# Reading a nanobody interface, change by change

The target is a DUF1883 domain-containing protein from Serratia.

Target sequence: MDFLHAQLHLKMGDVVEVHCDRPCTILLMDDAAFAGYTHGQPGRHHGGHCDELPARFTAPADGVWHVVIDAGQFNSALTHSINIYPVN

Starting nanobody, numbered sequentially along its chain: EVQLVESGGGLVQPGGSLRLSCAASGFTFSDYIMSWVRQAPGKGLEWVATIFKDESRKYYVDSVKGRFTISRDNAKKSLYLQMNSLRAEDTAVYYCARQNTPDDSEGWRKVDVHRGQGTLVTVSS

Folding the sequences together gives this model.
């Protein structure tokens, strides 16, 4: 199972805005959740299947955060962008 | 070729300790996220612990927090799992696992990772 991944260094309150050219699964996870996710473990995350784009997440805490984007069979043709709007 | 060889398993009584080792070859060990996963008899794979390229970033499944410690020695291309206060439910084959792409890159990742052949840990009275 393939997914697009980006690692972000965020401060609490930063807004992450994710655009895709089609509906897809978009998740935001902390380090702990991502560590298990790469081994097929369900874990805490924000987001899910997103028909309404862009998807927006507010960072709940300072630290390393992981954006996961998965369009299933359309992954090879996926166009995306990730924008970060700092809280300050 | 990528190779991961686990060792250090054995039979131990509840409350005991064991240290697992994983010798890595065929890739730049220091660039990769490394993990331990385990499979209890008749069950699926369970994630145990992960250590990132930044060695201070270590994470554990809740059931082992405070008892297990993951570590790495990049010079020896080795991954370790120190297991203390072992319980019967820790009985499993333990596998060393490597992510399919290096740490800190943006890009496509797979859930399917490289694993060794495993080392058996049996916790029994």
């Amino acid at each position: 199972m393939d997914f697009l991944h980006a690692q972000l260094h965020l401060k609490m309150g930063d807004v992450v805005e994710v655009h895709c050219d089609r509906p897809c699964t978009i998740l935001l996870m902390d380090d702990a959740a991502f560590a298990g996710y790469t081994h097929g473990q369900p874990g805490r995350h924000h987001g899910g299947h997103c028909d309404e784009l862009p998807a927006r997440f507010t960072a709940p805490a300072d630290g390393v955060w992981h954006v996961v984007i998965d369009a299933g069979q359309f992954n090879s043709a996926l166009t995306h962008s990730i924008n970060i709007y700092p809280v300050n | 070729e990528v190779q991961l060889v686990e060792s250090g398993g054995g039979l131990v009584q509840p409350g005991g300790s064991l240290r697992l080792s994983c010798a890595a070859s065929g890739f730049t060990f220091s660039d990769y996220i490394m993990s331990w996963v385990r499979q209890a008899p008749g069950k699926g794979l369970e994630w145990v612990a992960t250590i990132f390229k930044d060695e201070s970033r270590k994470y554990y499944v809740d059931s082992v927090k405070g008892r297990f410690t993951i570590s790495r020695d990049n010079a020896k291309k080795s991954l370790y799992l120190q297991m203390n206060s072992l319980r019967a439910e820790d009985t499993a084959v333990y596998y060393c696992a490597r992510q399919n792409t290096p740490d800190d890159s943006e890009g496509w990742r797979k859930v399917d990772v490289h694993r060794g052949q495993g080392t058996l840990v049996t916790v029994s009275s």

Every structure and outcome here comes from comparing computed models, not from measurement.

## 1. Arg57Ser and Val111Leu

The binder's Arg57, in CDR2, forms a salt bridge with target Asp31, while its Val111, in CDR3, rests against target Met1 and Phe3. What happens when they become serine and leucine?

The modelled interaction gets much weaker, and the starting design remains the incumbent. The mutant has no reliable placement on the target. Losing the salt bridge is a plausible cause, but neither change is tested alone.

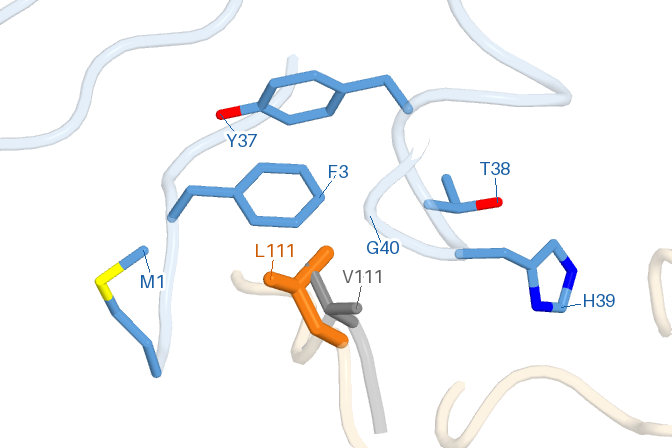
Val111Leu near target Met1, Phe3 and Thr38, with the old side chain gray, the new one orange and target residues blue. Here and below, any dashes link polar atoms that lie close in one sampled model; some don't hold up in repeat predictions, and the text doesn't count them.

## 2. Pro102Gly

Pro102 in CDR3 makes no consistent contact with the target. Can a glycine there matter?

It can: the mutant is a better predicted binder and becomes the incumbent. The Gly102 backbone hydrogen-bonds to target His5, and binder Phe52 gains contact with target Ala35 and His66. Removing the rigid proline ring probably lets the loop settle closer.

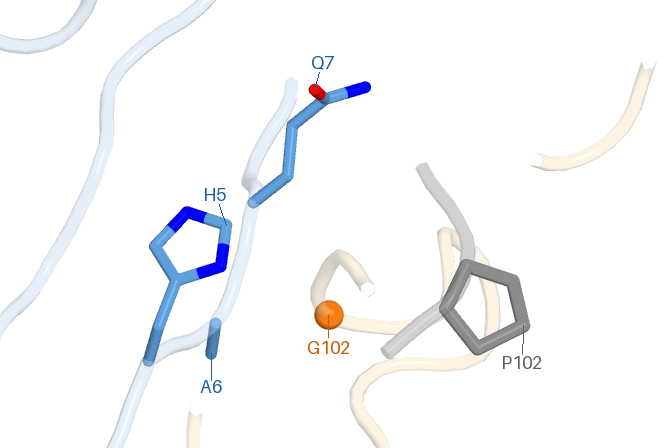
Pro102Gly beside target His5, Ala6 and Gln7, with the old binder overlaid on the new pose.

## 3. Gln99Ile and Trp108Thr

In CDR3, Gln99 hydrogen-bonds to target Thr38, and Trp108 covers a broad target patch including Leu4, Ile69, His80 and Ile82. How do isoleucine and threonine compare?

The modelled interaction gets stronger, and both changes are kept. Ile99 lies against target Thr38 and His39, while Thr108 touches target Leu4 and His5 and hydrogen-bonds to His80. Either the nonpolar contact with the helix or the new hydrogen bond could be responsible.

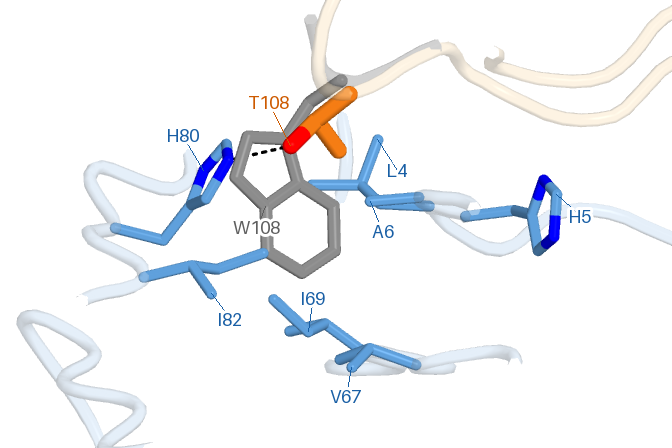
Trp108Thr among target Leu4, His5, Ile69, His80 and Ile82.

## 4. Gly107Ser and Thr108Leu

Binder Gly107 only grazes target His5 and Ala6, and its neighbour Thr108 bonds to target His80. What do serine and leucine do here?

Predicted binding is about the same, so the incumbent stays. Ser107 remains peripheral, while Leu108 gives up the hydrogen bond and reaches target Ala6, Ile69 and Ile82. The added nonpolar contact may offset the lost bond.

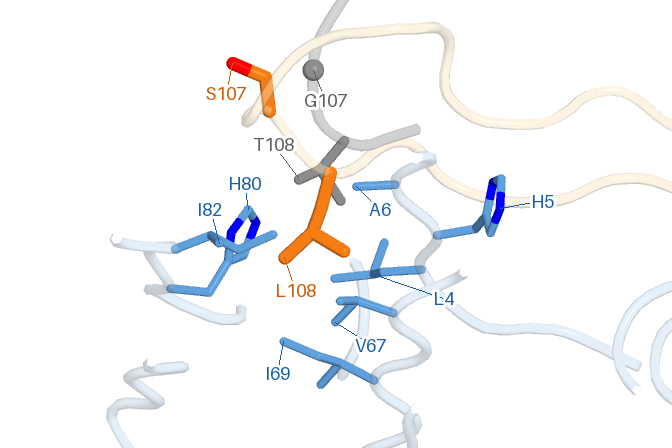
Thr108Leu and Gly107Ser with target Leu4, Ala6, Ile69, His80 and Ile82.

## 5. Phe52Arg and Arg57Glu

In CDR2, Phe52 sits against target Asp31, Phe34 and His66, and Arg57 pairs with the same aspartate. What if they become arginine and glutamate?

This is a far poorer predicted binder, with no dependable docked position. The changes remove an aromatic ring and put a negative charge where it could repel target Asp31, so both may contribute.

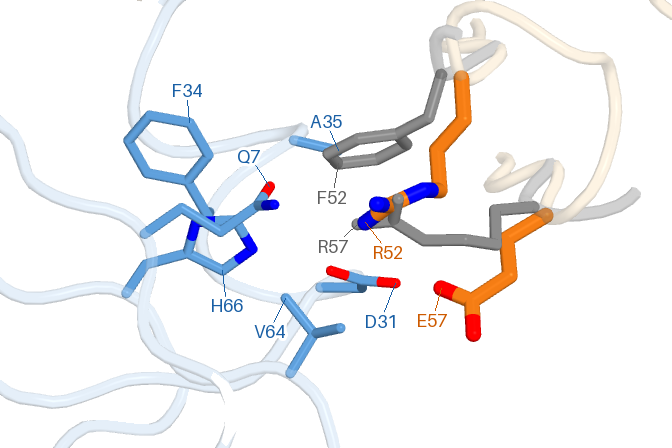
Phe52Arg and Arg57Glu, overlaid on the earlier pose, near target Asp31, Phe34, Val64 and His66.

## 6. Thr108Glu

Binder Thr108 touches target Leu4, His5 and His80. How does glutamate fare in its place?

The modelled interaction weakens. Glu108 touches target His80 and Ile82, but loses the hydrogen bond and the contacts with Leu4 and His5. A charged group probably suits this largely nonpolar patch less well than threonine or leucine.

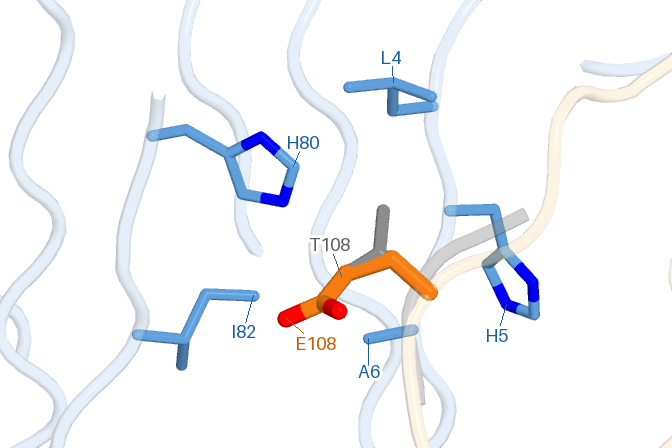
Thr108Glu with target Leu4, His5, His80 and Ile82.

## 7. Gly107Arg and Arg109Thr

Binder Gly107 skims target His5 and Ala6, while binder Arg109 pairs backbone to backbone with that histidine. What follows from arginine at 107 and threonine at 109?

The result is a better predicted binder and the new incumbent. Both positions keep their contacts, but binder Asp104 now engages target Gln7 and His9, and binder Ser105 pairs with the backbone of Gln7. Threonine favors extended strands and may help align the loop, though Arg107 could share the credit.

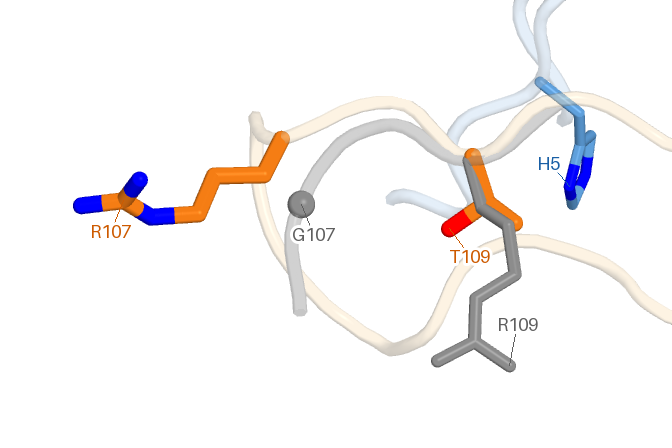
Arg109Thr and Gly107Arg beside target His5.

## 8. Thr109Ala

Binder Thr109 holds target His5 through its backbone. Does trimming the side chain to alanine make a difference?

Yes, the modelled interaction gets weaker. The bond to His5 survives, but binder Ser105 loses its pairing with target Gln7. That pairing was also absent with Arg109, suggesting that threonine's branched side chain helps shape the loop.

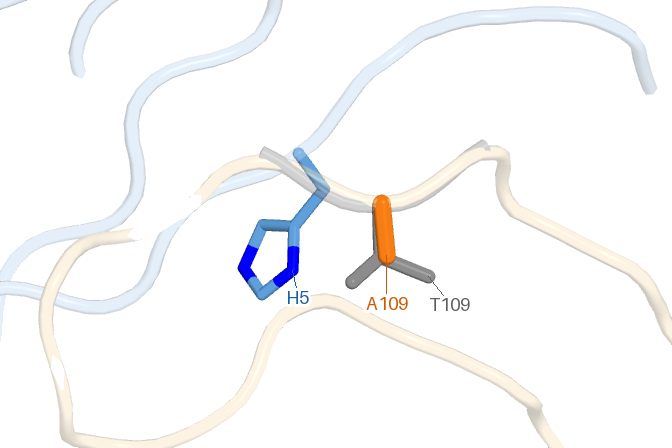
Thr109Ala beside target His5.

## 9. Asp103Ser and Val111Tyr

In CDR3, Asp103 brushes target Gln7, while Val111 touches target Phe3 and His5 and pairs with the Phe3 backbone. What comes of serine and tyrosine?

Predicted binding hardly moves, and neither change is kept. Ser103 has no lasting contact. Tyr111 preserves the backbone pairing and reaches target Met1 and Thr38 but leaves His5, so gains and losses may cancel.

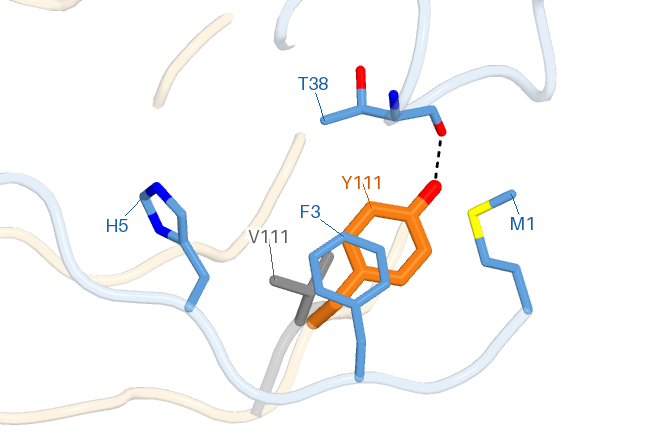
Val111Tyr with target Met1, Phe3, His5 and Thr38.

## 10. Glu106Thr

Glu106 in CDR3 leans on target Ile84. How does threonine compare?

The modelled interaction strengthens, and this mutant takes over as incumbent. Thr106 touches both Ile82 and Ile84 of the target. A small, uncharged side chain with a methyl group is probably a better neighbour for two isoleucines than a carboxylate.

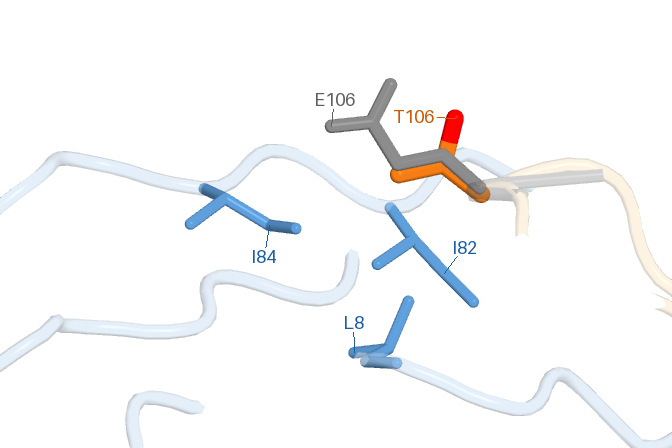
Glu106Thr with target Leu8, Ile82 and Ile84.

## 11. Ile99His

Binder Ile99 lies against Thr38 and His39 on the target's helix. What does histidine do there?

It makes a much poorer predicted binder. His99 touches target Phe34 and Thr38 but not His39, and binder Thr101 trades its packing for a hydrogen bond to target His5. The site seems to prefer a nonpolar side chain to a polar ring.

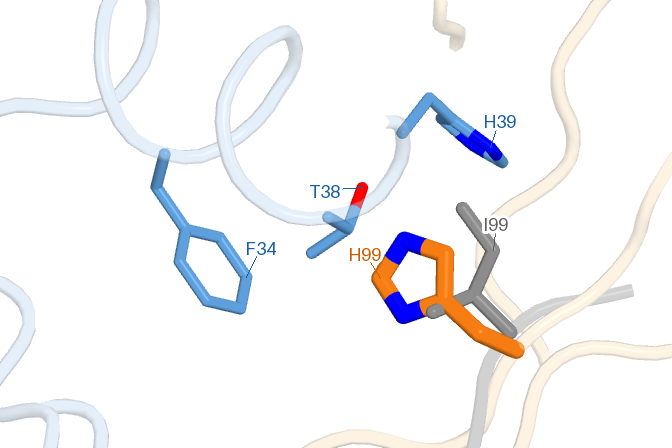
Ile99His with target Phe34, Thr38 and His39.

## 12. Thr101Leu

Thr101 in CDR3 touches target His5 and Phe34. What is the effect of a larger, nonpolar leucine?

The modelled interaction gets weaker. Leu101 keeps both partners, but binder Phe52 loses contact with target Phe34, which hints at crowding around that ring.

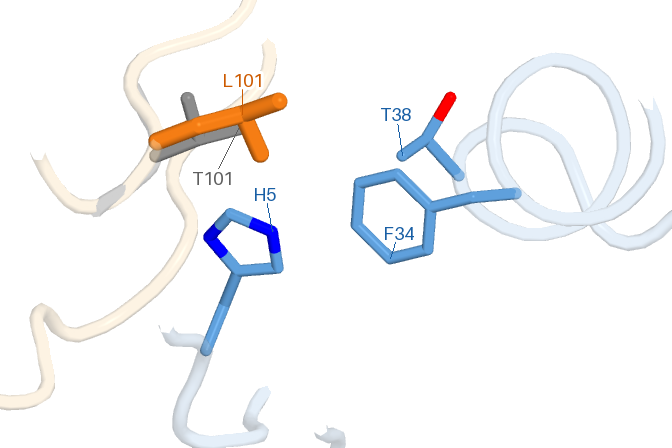
Thr101Leu with target His5, Phe34 and Thr38.

## 13. Phe52Asn

Binder Phe52 meets target Asp31, Phe34 and His66. What happens when it alone becomes asparagine?

Predicted binding falls sharply. Asn52 makes no stable contact, and binder Arg57 loses a hydrogen bond to target Gln7. The short, polar amide apparently cannot fill the space that the ring occupies.

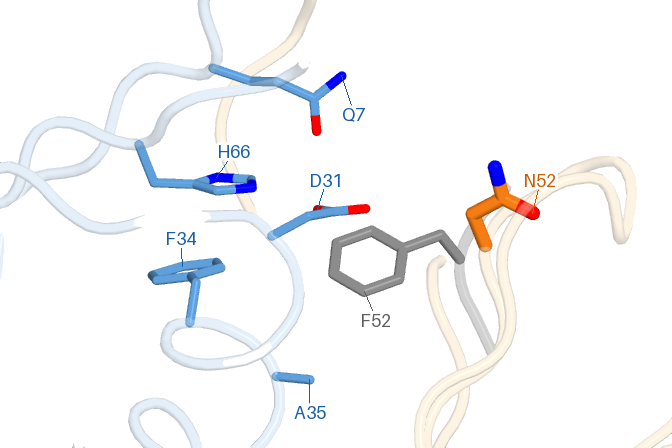
Phe52Asn with target Gln7, Asp31, Phe34 and His66.

## 14. Ile99Leu and Arg107Pro

Binder Ile99 contacts target Thr38 and His39, while binder Arg107 scarcely reaches target His5 and Ala6. How do leucine and proline fare?

The mutant is a poorer predicted binder. Both positions keep their partners, yet binder Ser105 loses its backbone bond to target Gln7, and binder Thr106 leaves target Ile82. Proline may distort this stretch, although leucine's different shape could also matter.

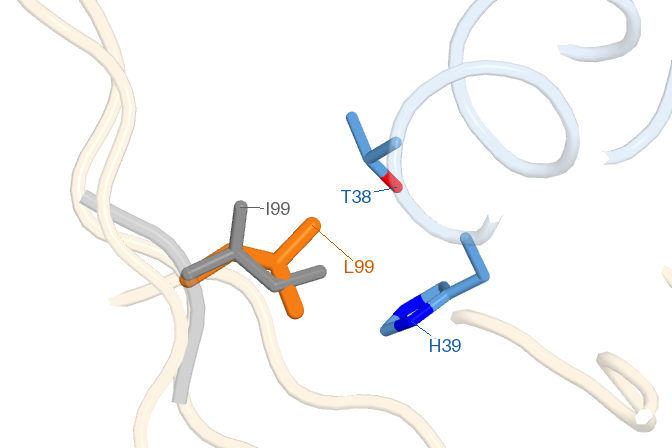
Ile99Leu against target Thr38 and His39.

## 15. Ala97Pro and Asp104Thr

Ala97, at the base of CDR3, lightly touches target His39, and binder Asp104 hydrogen-bonds to target Gln7 and His9. What if they become proline and threonine?

The modelled interaction becomes far weaker, and no trustworthy arrangement emerges. Proline might disturb the loop's base, or threonine might fail to replace the aspartate's bonds, but there are no contacts to settle the matter.

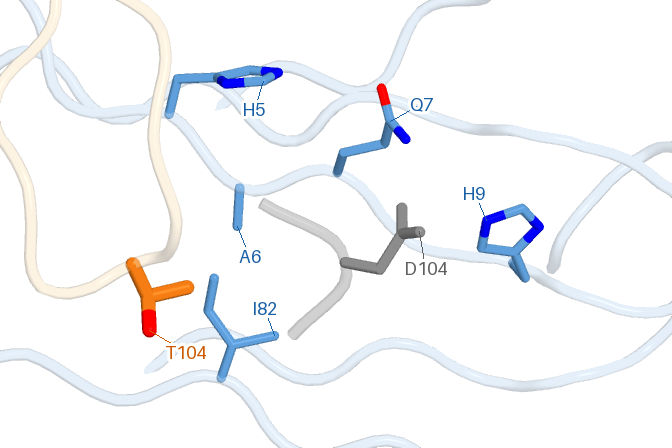
Asp104Thr, overlaid on the earlier pose, near target Gln7 and His9.

## 16. Phe52Val and Thr101Leu

The binder's Phe52 and Thr101 both touch target Phe34. How do valine and leucine work as a pair?

They give a much poorer predicted binder. Leu101 adds contact with target Thr38, but Val52 has no steady partner. Since Thr101Leu alone costs less, losing the aromatic ring probably explains the further drop.

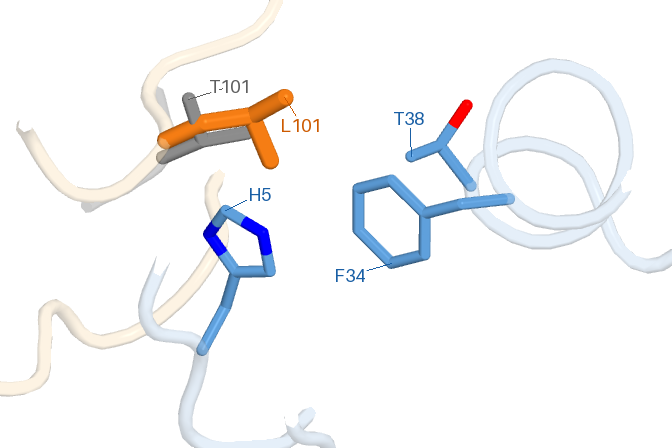
Thr101Leu near target His5, Phe34 and Thr38.

## 17. Ser105Asn

Binder Ser105 pairs with the backbone of target Gln7. Does asparagine alter anything?

The modelled interaction is essentially unchanged, and the incumbent stays. Asn105 makes the same backbone bond, which likely explains why the swap matters little.

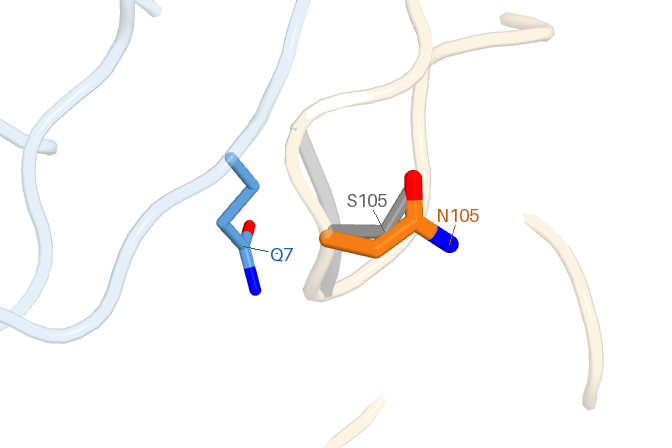
Ser105Asn beside target Gln7.

## What the predictions favor

The best design is the mutant from trial 10, a far better predicted binder than the start. It carries Gln99Ile, Pro102Gly, Glu106Thr, Gly107Arg, Trp108Thr and Arg109Thr.

Its sequence: EVQLVESGGGLVQPGGSLRLSCAASGFTFSDYIMSWVRQAPGKGLEWVATIFKDESRKYYVDSVKGRFTISRDNAKKSLYLQMNSLRAEDTAVYYCARINTGDDSTRTTKVDVHRGQGTLVTVSS

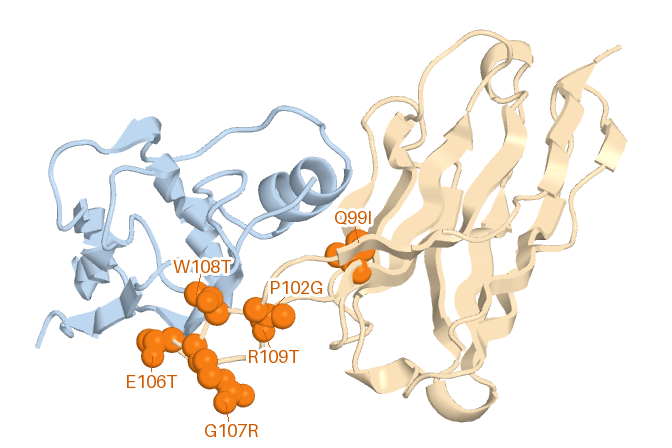
The final complex, with the target pale blue, the binder pale orange and side chains that differ from the start as orange spheres.

The predictions favor a CDR3 that runs along the target's first strand, with binder positions 105, 109 and 111 pairing with the backbones of target Gln7, His5 and Phe3. Glycine at 102 and threonine at 109 appear to support that shape, while binder Asp104 adds hydrogen bonds. Uncharged side chains suit the nearby nonpolar patch: threonine at 106, and threonine or perhaps leucine at 108.

Against the target's helix, the models prefer a binder with an aromatic ring at 52, isoleucine at 99 and a compact threonine at 101, probably with arginine at 57 to meet target Asp31. Binder positions 103, 105 and 111 seem more tolerant.

The predictions disfavor removing the ring at 52, histidine at 99, leucine at 101, glutamate at 106 or 108, and alanine at 109. Proline at 97 or 107 and replacement of binder Arg57 or Asp104 also look risky, though each appears only alongside another change.